Q: The target is a phage gp6-like head-tail connector protein from Eggerthellaceae: MADETLEILKASQIPSNVLLRHLRLDPDYVDDLEMQSVSAAYDAALSYVYERCGIDAAYADEHPDIAIAVLVLARDMYDNRSLYVDKSNVNRAAESILSCHDFNLI

The starting nanobody, numbered sequentially, is: EVQLVESGGGLVQTGGSLRLSCTASGSISDFNVMGWYRQVPGTQYELVAGILSNGTTKYEDSVKGRFTISRDNAKNTLYLQMNSLKPEDTGMYYCAGRLKGKSRSSWGQGTQVTVSS

The predicted pose of the binder on its target:
Amino acid sequence: MADETLEILKASQIPSNVLLRHLRLDPDYVDDLEMQSVSAAYDAALSYVYERCGIDAAYADEHPDIAIAVLVLARDMYDNRSLYVDKSNVNRAAESILSCHDFNLI
Amino acid sequence: EVQLVESGGGLVQTGGSLRLSCTASGSISDFNVMGWYRQVPGTQYELVAGILSNGTTKYEDSVKGRFTISRDNAKNTLYLQMNSLKPEDTGMYYCAGRLKGKSRSSWGQGTQVTVSS
Repeated sequence: MADETLEILKASQIPSNVLLRHLRLDPDYVDDLEMQSVSAAYDAALSYVYERCGIDAAYADEHPDIAIAVLVLARDMYDNRSLYVDKSNVNRAAESILSCHDFNLI
Repeated sequence: EVQLVESGGGLVQTGGSLRLSCTASGSISDFNVMGWYRQVPGTQYELVAGILSNGTTKYEDSVKGRFTISRDNAKNTLYLQMNSLKPEDTGMYYCAGRLKGKSRSSWGQGTQVTVSS
């Protein structure tokens, strides 16, 4: 818990340096406006995963593969400037992970 | 195609226990996910507990520590053990599951649980 960078990656608590590195952004050169875009993409990816799987932060944080799915989705959303998942453009790696955690039956 | 039939509901006093059963017409090992939902008529369905094909479980916060979901693949039966029941647990309880490779879920008709104070 004291060291969040390497031990266990928690989906709802991904450090900004990890997020920025995954997005191929240099932390020293990201201005406030770009950081807002990064944060929006991360928040949108989290919300999608929670709704898609019928889970919450407590569950997601216990499963590091979900954190990987969140990073992949956040990168897609950031790169495409879209805060929604397009069904015609489903990320196969993220969906492979999320299908293993889908509690939704409705 | 696959039918789910619930049983075990009833009237019980606060602090009591019930065990719900859900029997499938086919093999429950073919489900990616199974679970129990509850509803008071006129309200939204609430996931009570779910179990994935790999055995991982999830519980609604208000039932954690009191309810246990389990399954018996040999009997094609899903269970919900409900202990320390409270009046707010009253509702219609539904068994549901989704088969591997399907997008639609199968649902039972429900079993009533009533917890008197």

A: All structures and outcomes here are computational predictions, not measurements.

Q: What do the binder mutations Val33Thr and Leu52Phe do?

A: Val33 in CDR1 rests against target Phe103 and Leu105, and Leu52 in CDR2 against target His101 and Phe103. Predicted binding is greatly reduced, and no reliable complex emerges. Threonine may be too polar for this hydrophobic patch, or phenylalanine too bulky.

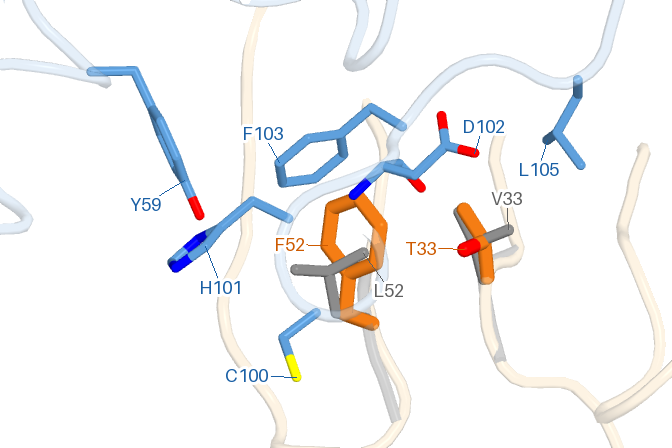
Leu52Phe and Val33Thr are overlaid on the earlier pose near target His101, Phe103 and Leu105, with old side chains gray, new ones orange and target residues blue. Here and below, any dashes link polar atoms that lie close in one sampled model; some don't hold up in repeat predictions, and the text doesn't count them.

Q: And Ile51Pro with Leu52Ile?

A: Ile51 only grazes target Phe103, which Leu52 contacts fully. Predicted binding is sharply reduced, leaving the binder's placement uncertain. Proline may distort the strand, and isoleucine branches closer to the backbone than leucine.

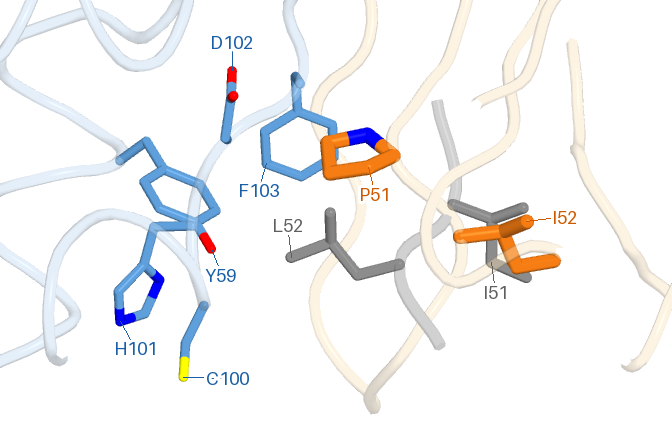
Leu52Ile and Ile51Pro are superimposed on the earlier pose beside target His101 and Phe103.

Q: What about Thr56Ile and Ser105Thr?

A: Thr56 touches target Tyr59, while binder Ser105 touches target Leu105 and hydrogen-bonds to its backbone. Predicted binding is essentially unchanged, so neither is kept. Those contacts persist, and Ile56 also reaches target His63, apparently to little net effect.

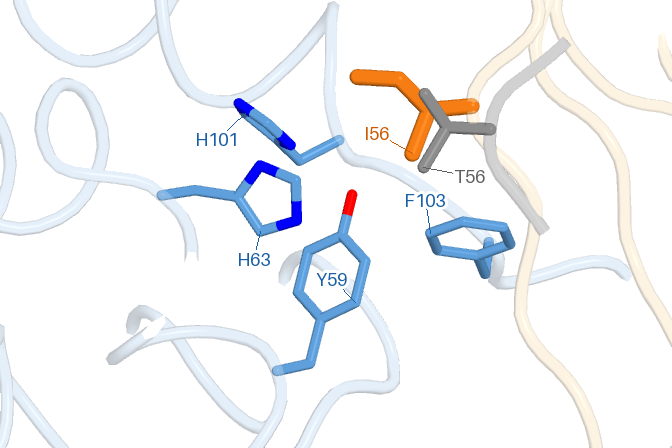
Thr56Ile is shown with target Tyr59 and His63.

Q: Ala96 and Ser105, in CDR3, both contact target Leu105. What happens with Ala96Leu and Ser105Phe?

A: Predicted binding is greatly reduced, with no dependable pose. Two larger side chains may crowd the space that the target's leucine occupies.

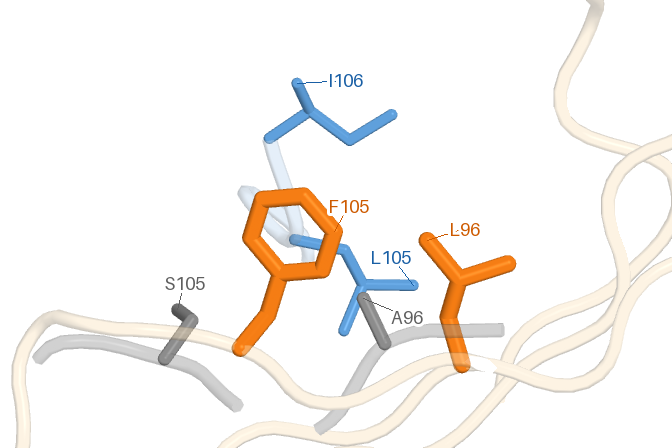
Ser105Phe and Ala96Leu appear beside target Leu105 and Ile106.

Q: How do Thr57Ser and Gly97Tyr fare?

A: Thr57 brushes target Phe103, and Gly97 brushes target Leu105. This variant has reduced predicted binding, and its contacts are uncertain. A ring replacing glycine could be hard to accommodate, though the serine may also contribute.

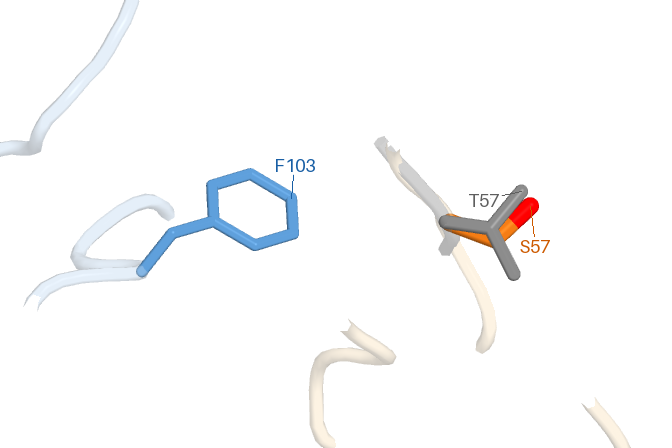
Thr57Ser is drawn with target Phe103.

Q: And Asn32Ala with Gly97Ser?

A: Asn32 has no consistent target contact, and Gly97 only skims target Leu105. Predicted binding is improved, making this the best design so far. Neither new residue adds a contact, but binder Arg98 gains a hydrogen bond to the backbone of target Asp102, suggesting an indirect effect on the loops.

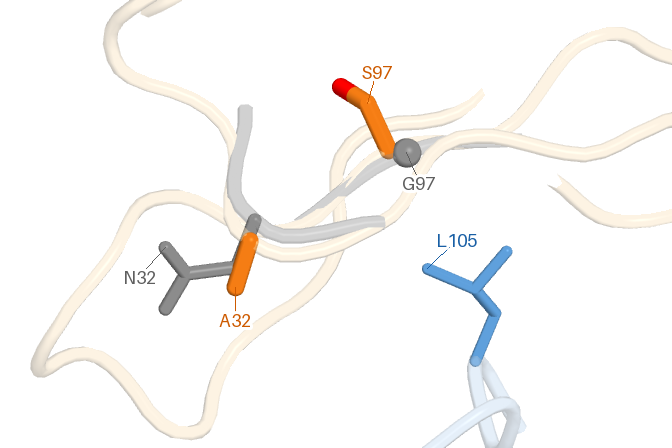
Gly97Ser and Asn32Ala are shown with target Leu105.

Q: Building on that, what do Leu52Met and Arg98Lys do?

A: Leu52 meets target His101 and Phe103. Arg98 forms a salt bridge with target Asp102 and hydrogen-bonds to the target backbone at Asp102 and Asn104. Predicted binding is strongly reduced, without a trustworthy pose. Lysine keeps the charge but may not reproduce arginine's hydrogen bonds, and flexible methionine may fit less snugly.

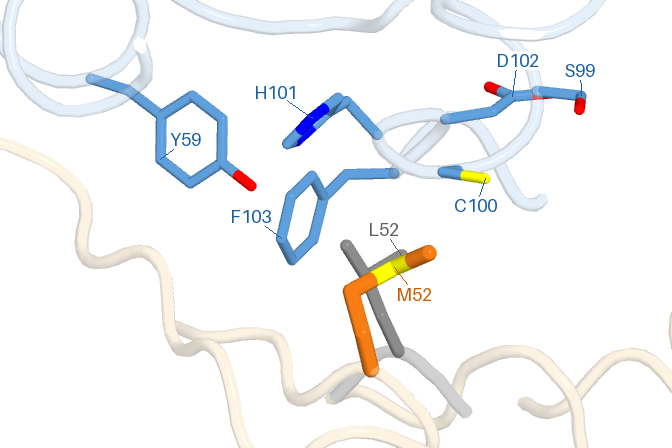
Leu52Met appears near target Tyr59, His101 and Phe103.

Q: What about Val33Ala and Ser105Val?

A: Val33 contacts target Phe103 and Leu105, and Ser105 touches and hydrogen-bonds to that leucine. The pair improves predicted binding, and both carry forward. Ala33 only grazes target Asp102 and Leu105, while Val105 keeps the packing without the bond. Binder Leu52 now touches target Tyr59, binder Asn54 hydrogen-bonds to it, and binder Thr56 reaches target Phe103, so CDR2 may be settling closer.

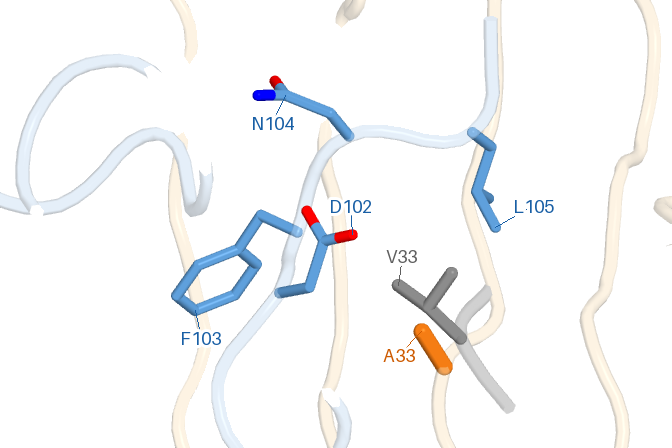
Val33Ala is shown with target Asp102, Phe103 and Leu105.

Q: And Lys58Leu with Ser97Asn?

A: Lys58 lies against target Phe103 and hydrogen-bonds to the backbone of target Gly54, while Ser97 skims target Leu105. Predicted binding is greatly reduced, and the pose is unresolved. Leucine's side chain cannot supply that bond, and asparagine may crowd position 97.

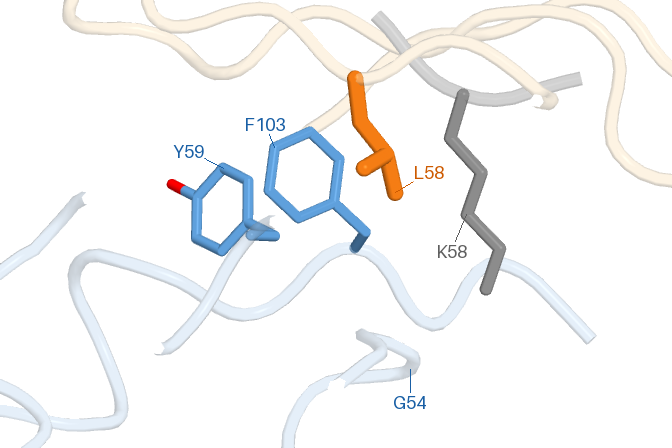
Lys58Leu is drawn among target Gly54, Tyr59 and Phe103.

Q: What comes of Ala33Phe and Thr56Val?

A: Ala33 lightly touches target Asp102 and Leu105, and Thr56 contacts target Tyr59 and Phe103. There is a large reduction in predicted binding, with no clear pose. Since isoleucine seemed tolerated at 56, the bulky ring at 33 is the likelier cause.

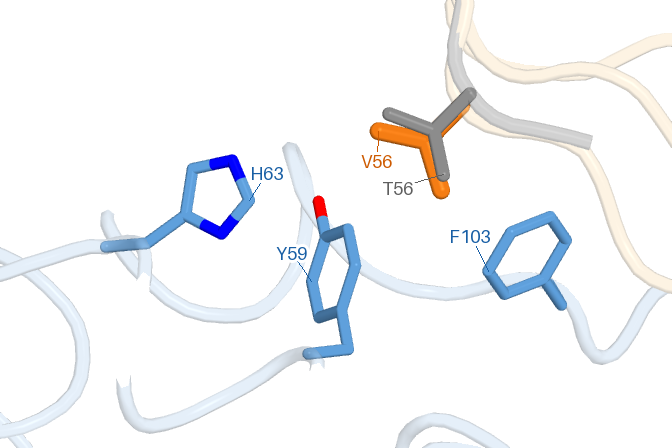
Thr56Val is overlaid on the earlier pose near target Tyr59, His63 and Phe103.

Q: How about Leu52Ala and Thr56Leu?

A: Both original residues contact target Tyr59 and Phe103, and Leu52 also meets target His101. Predicted binding is severely reduced, and the complex is poorly defined. Alanine probably leaves a gap among those rings that leucine at 56 cannot fill.

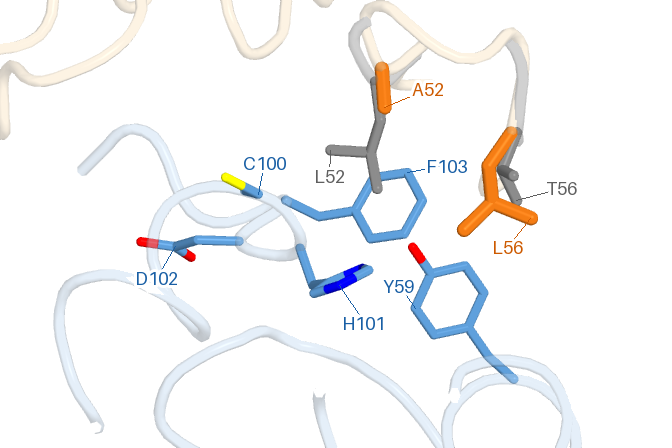
Leu52Ala and Thr56Leu are placed on the earlier pose beside target Tyr59, His101 and Phe103.

Q: Ile51 grazes target Phe103, and Leu52 sits among those three rings. What do Ile51Met and Leu52His do?

A: They greatly reduce predicted binding, leaving no reliable contacts to read. Polar histidine may replace leucine poorly, although methionine's share is unknown.

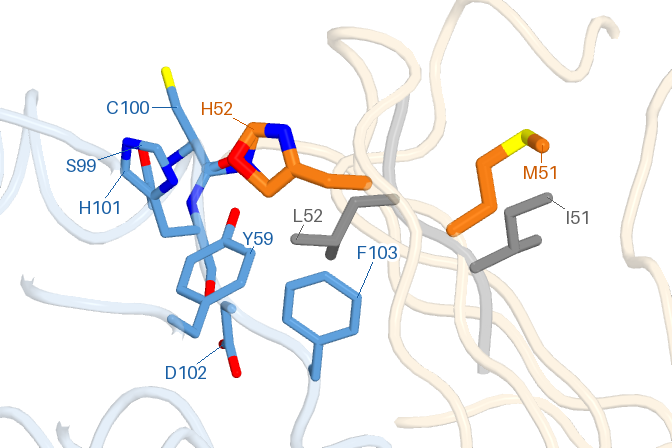
Leu52His and Ile51Met appear with target Tyr59, His101 and Phe103.

Q: And Thr56Tyr with Arg98Tyr?

A: Thr56 touches target Tyr59 and Phe103. Arg98 pairs with target Asp102, contacts target Leu105, and bonds to the target backbone at Ser99, Asp102 and Asn104. Predicted binding is reduced. The pose shifts: Tyr56 meets target His63 and His101, Tyr98 retains only target Leu105, and binder Tyr37 moves its backbone hydrogen bond from target Leu105 to Ile106. Losing arginine's polar network plausibly lets the binder slide.

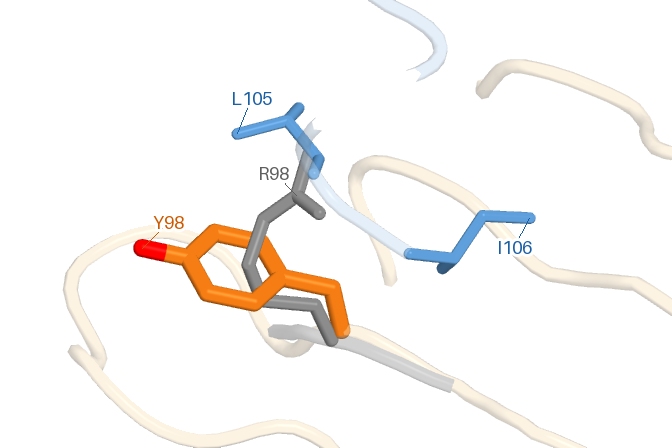
Arg98Tyr is shown near target Leu105 and Ile106, with the old binder laid onto the new pose.

Q: What about Thr56Tyr with Ser97Gly?

A: Thr56 again starts against target Tyr59 and Phe103, and Ser97 skims target Leu105. Predicted binding is improved, and this becomes the best design so far. Tyr56 lies against target Tyr59 and His63 and hydrogen-bonds to target Glu62. The restored Gly97 still skims the leucine, and binder Arg98 loses its bond to target Ser99. Tyrosine's ring and hydroxyl may explain the gain, but neither mutation is isolated.

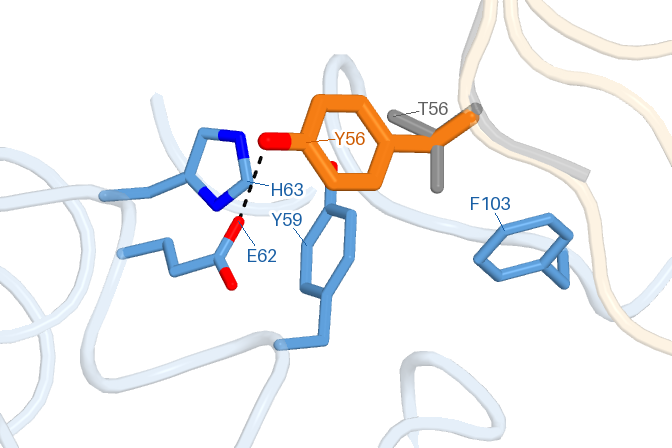
Thr56Tyr is drawn with target Tyr59, Glu62 and His63.

Q: From there, what do Ala33Ile and Gly50Met do?

A: Ala33 scarcely reaches target Asp102 and Leu105, and Gly50 just brushes target Phe103. Predicted binding is sharply reduced, with no settled pose. These small residues may be leaving room that the target needs.

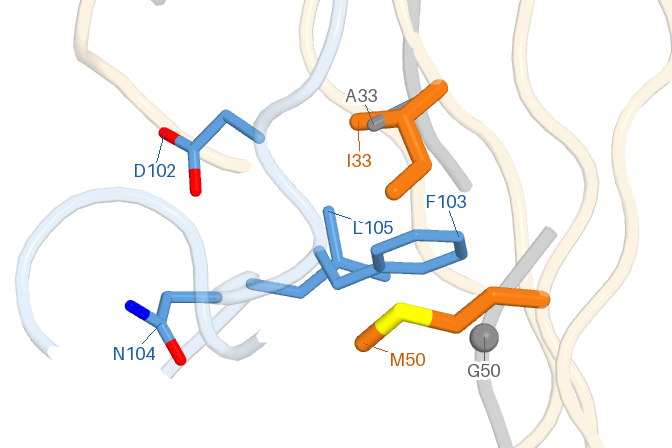
Ala33Ile and Gly50Met appear beside target Asp102, Phe103 and Leu105.

Q: And Ala32Val with Lys58Leu?

A: Ala32 grazes target Ser99, while Lys58 bonds to target Gly54 and touches target Phe103. Predicted binding is greatly reduced. Val32 grazes target Ser99 and Cys100, and Leu58 keeps only the phenylalanine contact. Binder Tyr37, Tyr56 and Arg98 lose hydrogen bonds to target Leu105, Glu62 and Asp102, respectively, suggesting a wider loosening.

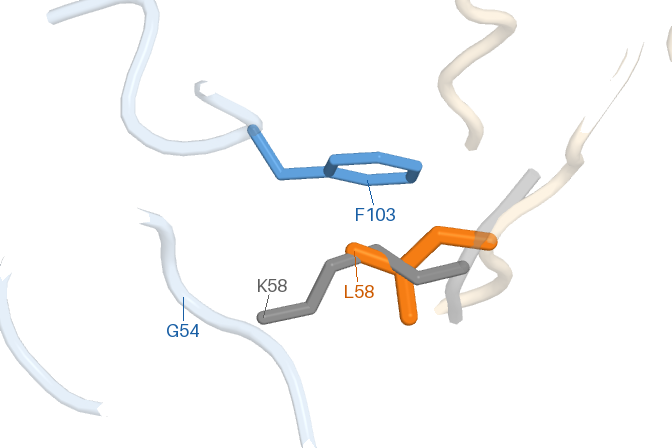
Lys58Leu is shown with target Gly54 and Phe103.

Q: How do Leu52Phe and Lys58Gly fare?

A: Leu52 contacts target Tyr59, His101 and Phe103, and Lys58 engages target Gly54 and Phe103. This variant's predicted binding is much reduced, and its placement is unclear. Glycine removes lysine's side chain entirely, and phenylalanine may overfill leucine's site.

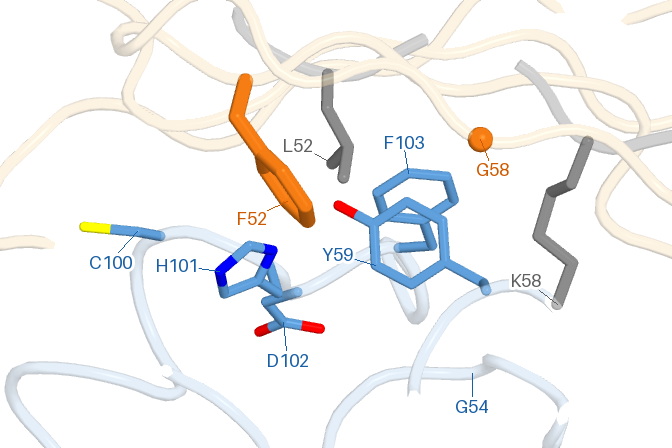
Leu52Phe and Lys58Gly are drawn among target Gly54, Tyr59, His101 and Phe103.

Q: What about Asn54Asp and Tyr56Phe?

A: Binder Asn54 hydrogen-bonds to target Tyr59, while Tyr56 touches target Tyr59 and His63 and bonds to target Glu62. Predicted binding is greatly reduced. Asp54 makes no lasting contact, and Phe56 touches target Tyr59, His63 and His101. Binder Lys58 gains packing with target Gly54, but binder Leu52 and Arg98 lose target Tyr59 and Leu105, respectively. The two missing hydrogen bonds are a plausible cause.

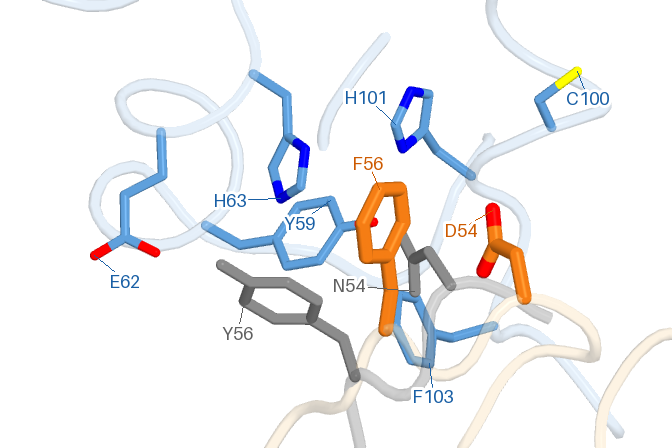
Tyr56Phe and Asn54Asp appear near target Tyr59, Glu62, His63 and His101.

Q: Which design is best overall?

A: The one carrying Asn32Ala, Val33Ala, Thr56Tyr and Ser105Val: EVQLVESGGGLVQTGGSLRLSCTASGSISDFAAMGWYRQVPGTQYELVAGILSNGYTKYEDSVKGRFTISRDNAKNTLYLQMNSLKPEDTGMYYCAGRLKGKSRVSWGQGTQVTVSS

Its predicted binding is greatly improved over the start, with moderate confidence in the modelled interface.

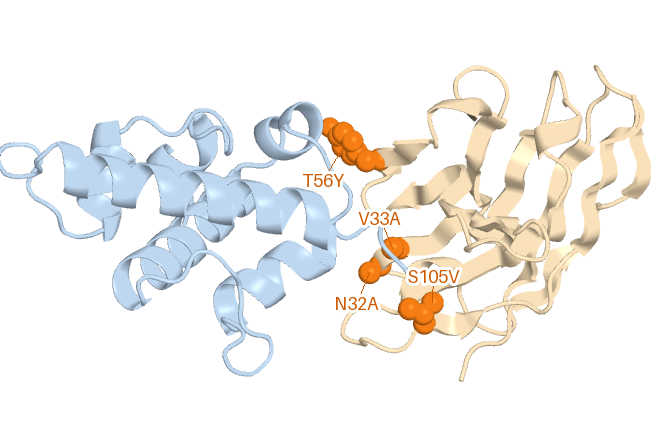
The final complex shows the target in pale blue and the binder in pale orange, with side chains that differ from the start as orange spheres.

Q: What does this target want from a binder?

A: The predictions favor hydrophobic packing around the target's C-terminal tail, secured by hydrogen bonds. Binder Tyr37, Ala96, Val105 and Trp107 surround target Leu105 and Ile106, while a leucine at binder position 52 fits among target Tyr59, His101 and Phe103. Binder Arg98 supplies a positive charge for target Asp102 and, like binder Lys58, bonds to the target backbone. Binder Asn54 and Tyr56 offer hydrogen bonds to target Tyr59 and Glu62, with the ring of Tyr56 adding packing.

They disfavor replacing binder Leu52, Lys58 or Arg98, giving up the hydrogen bonds at 54 and 56, or putting bulky side chains at 33, 50, 96 or 97. Because the mutations come in pairs, each single-position preference remains an inference.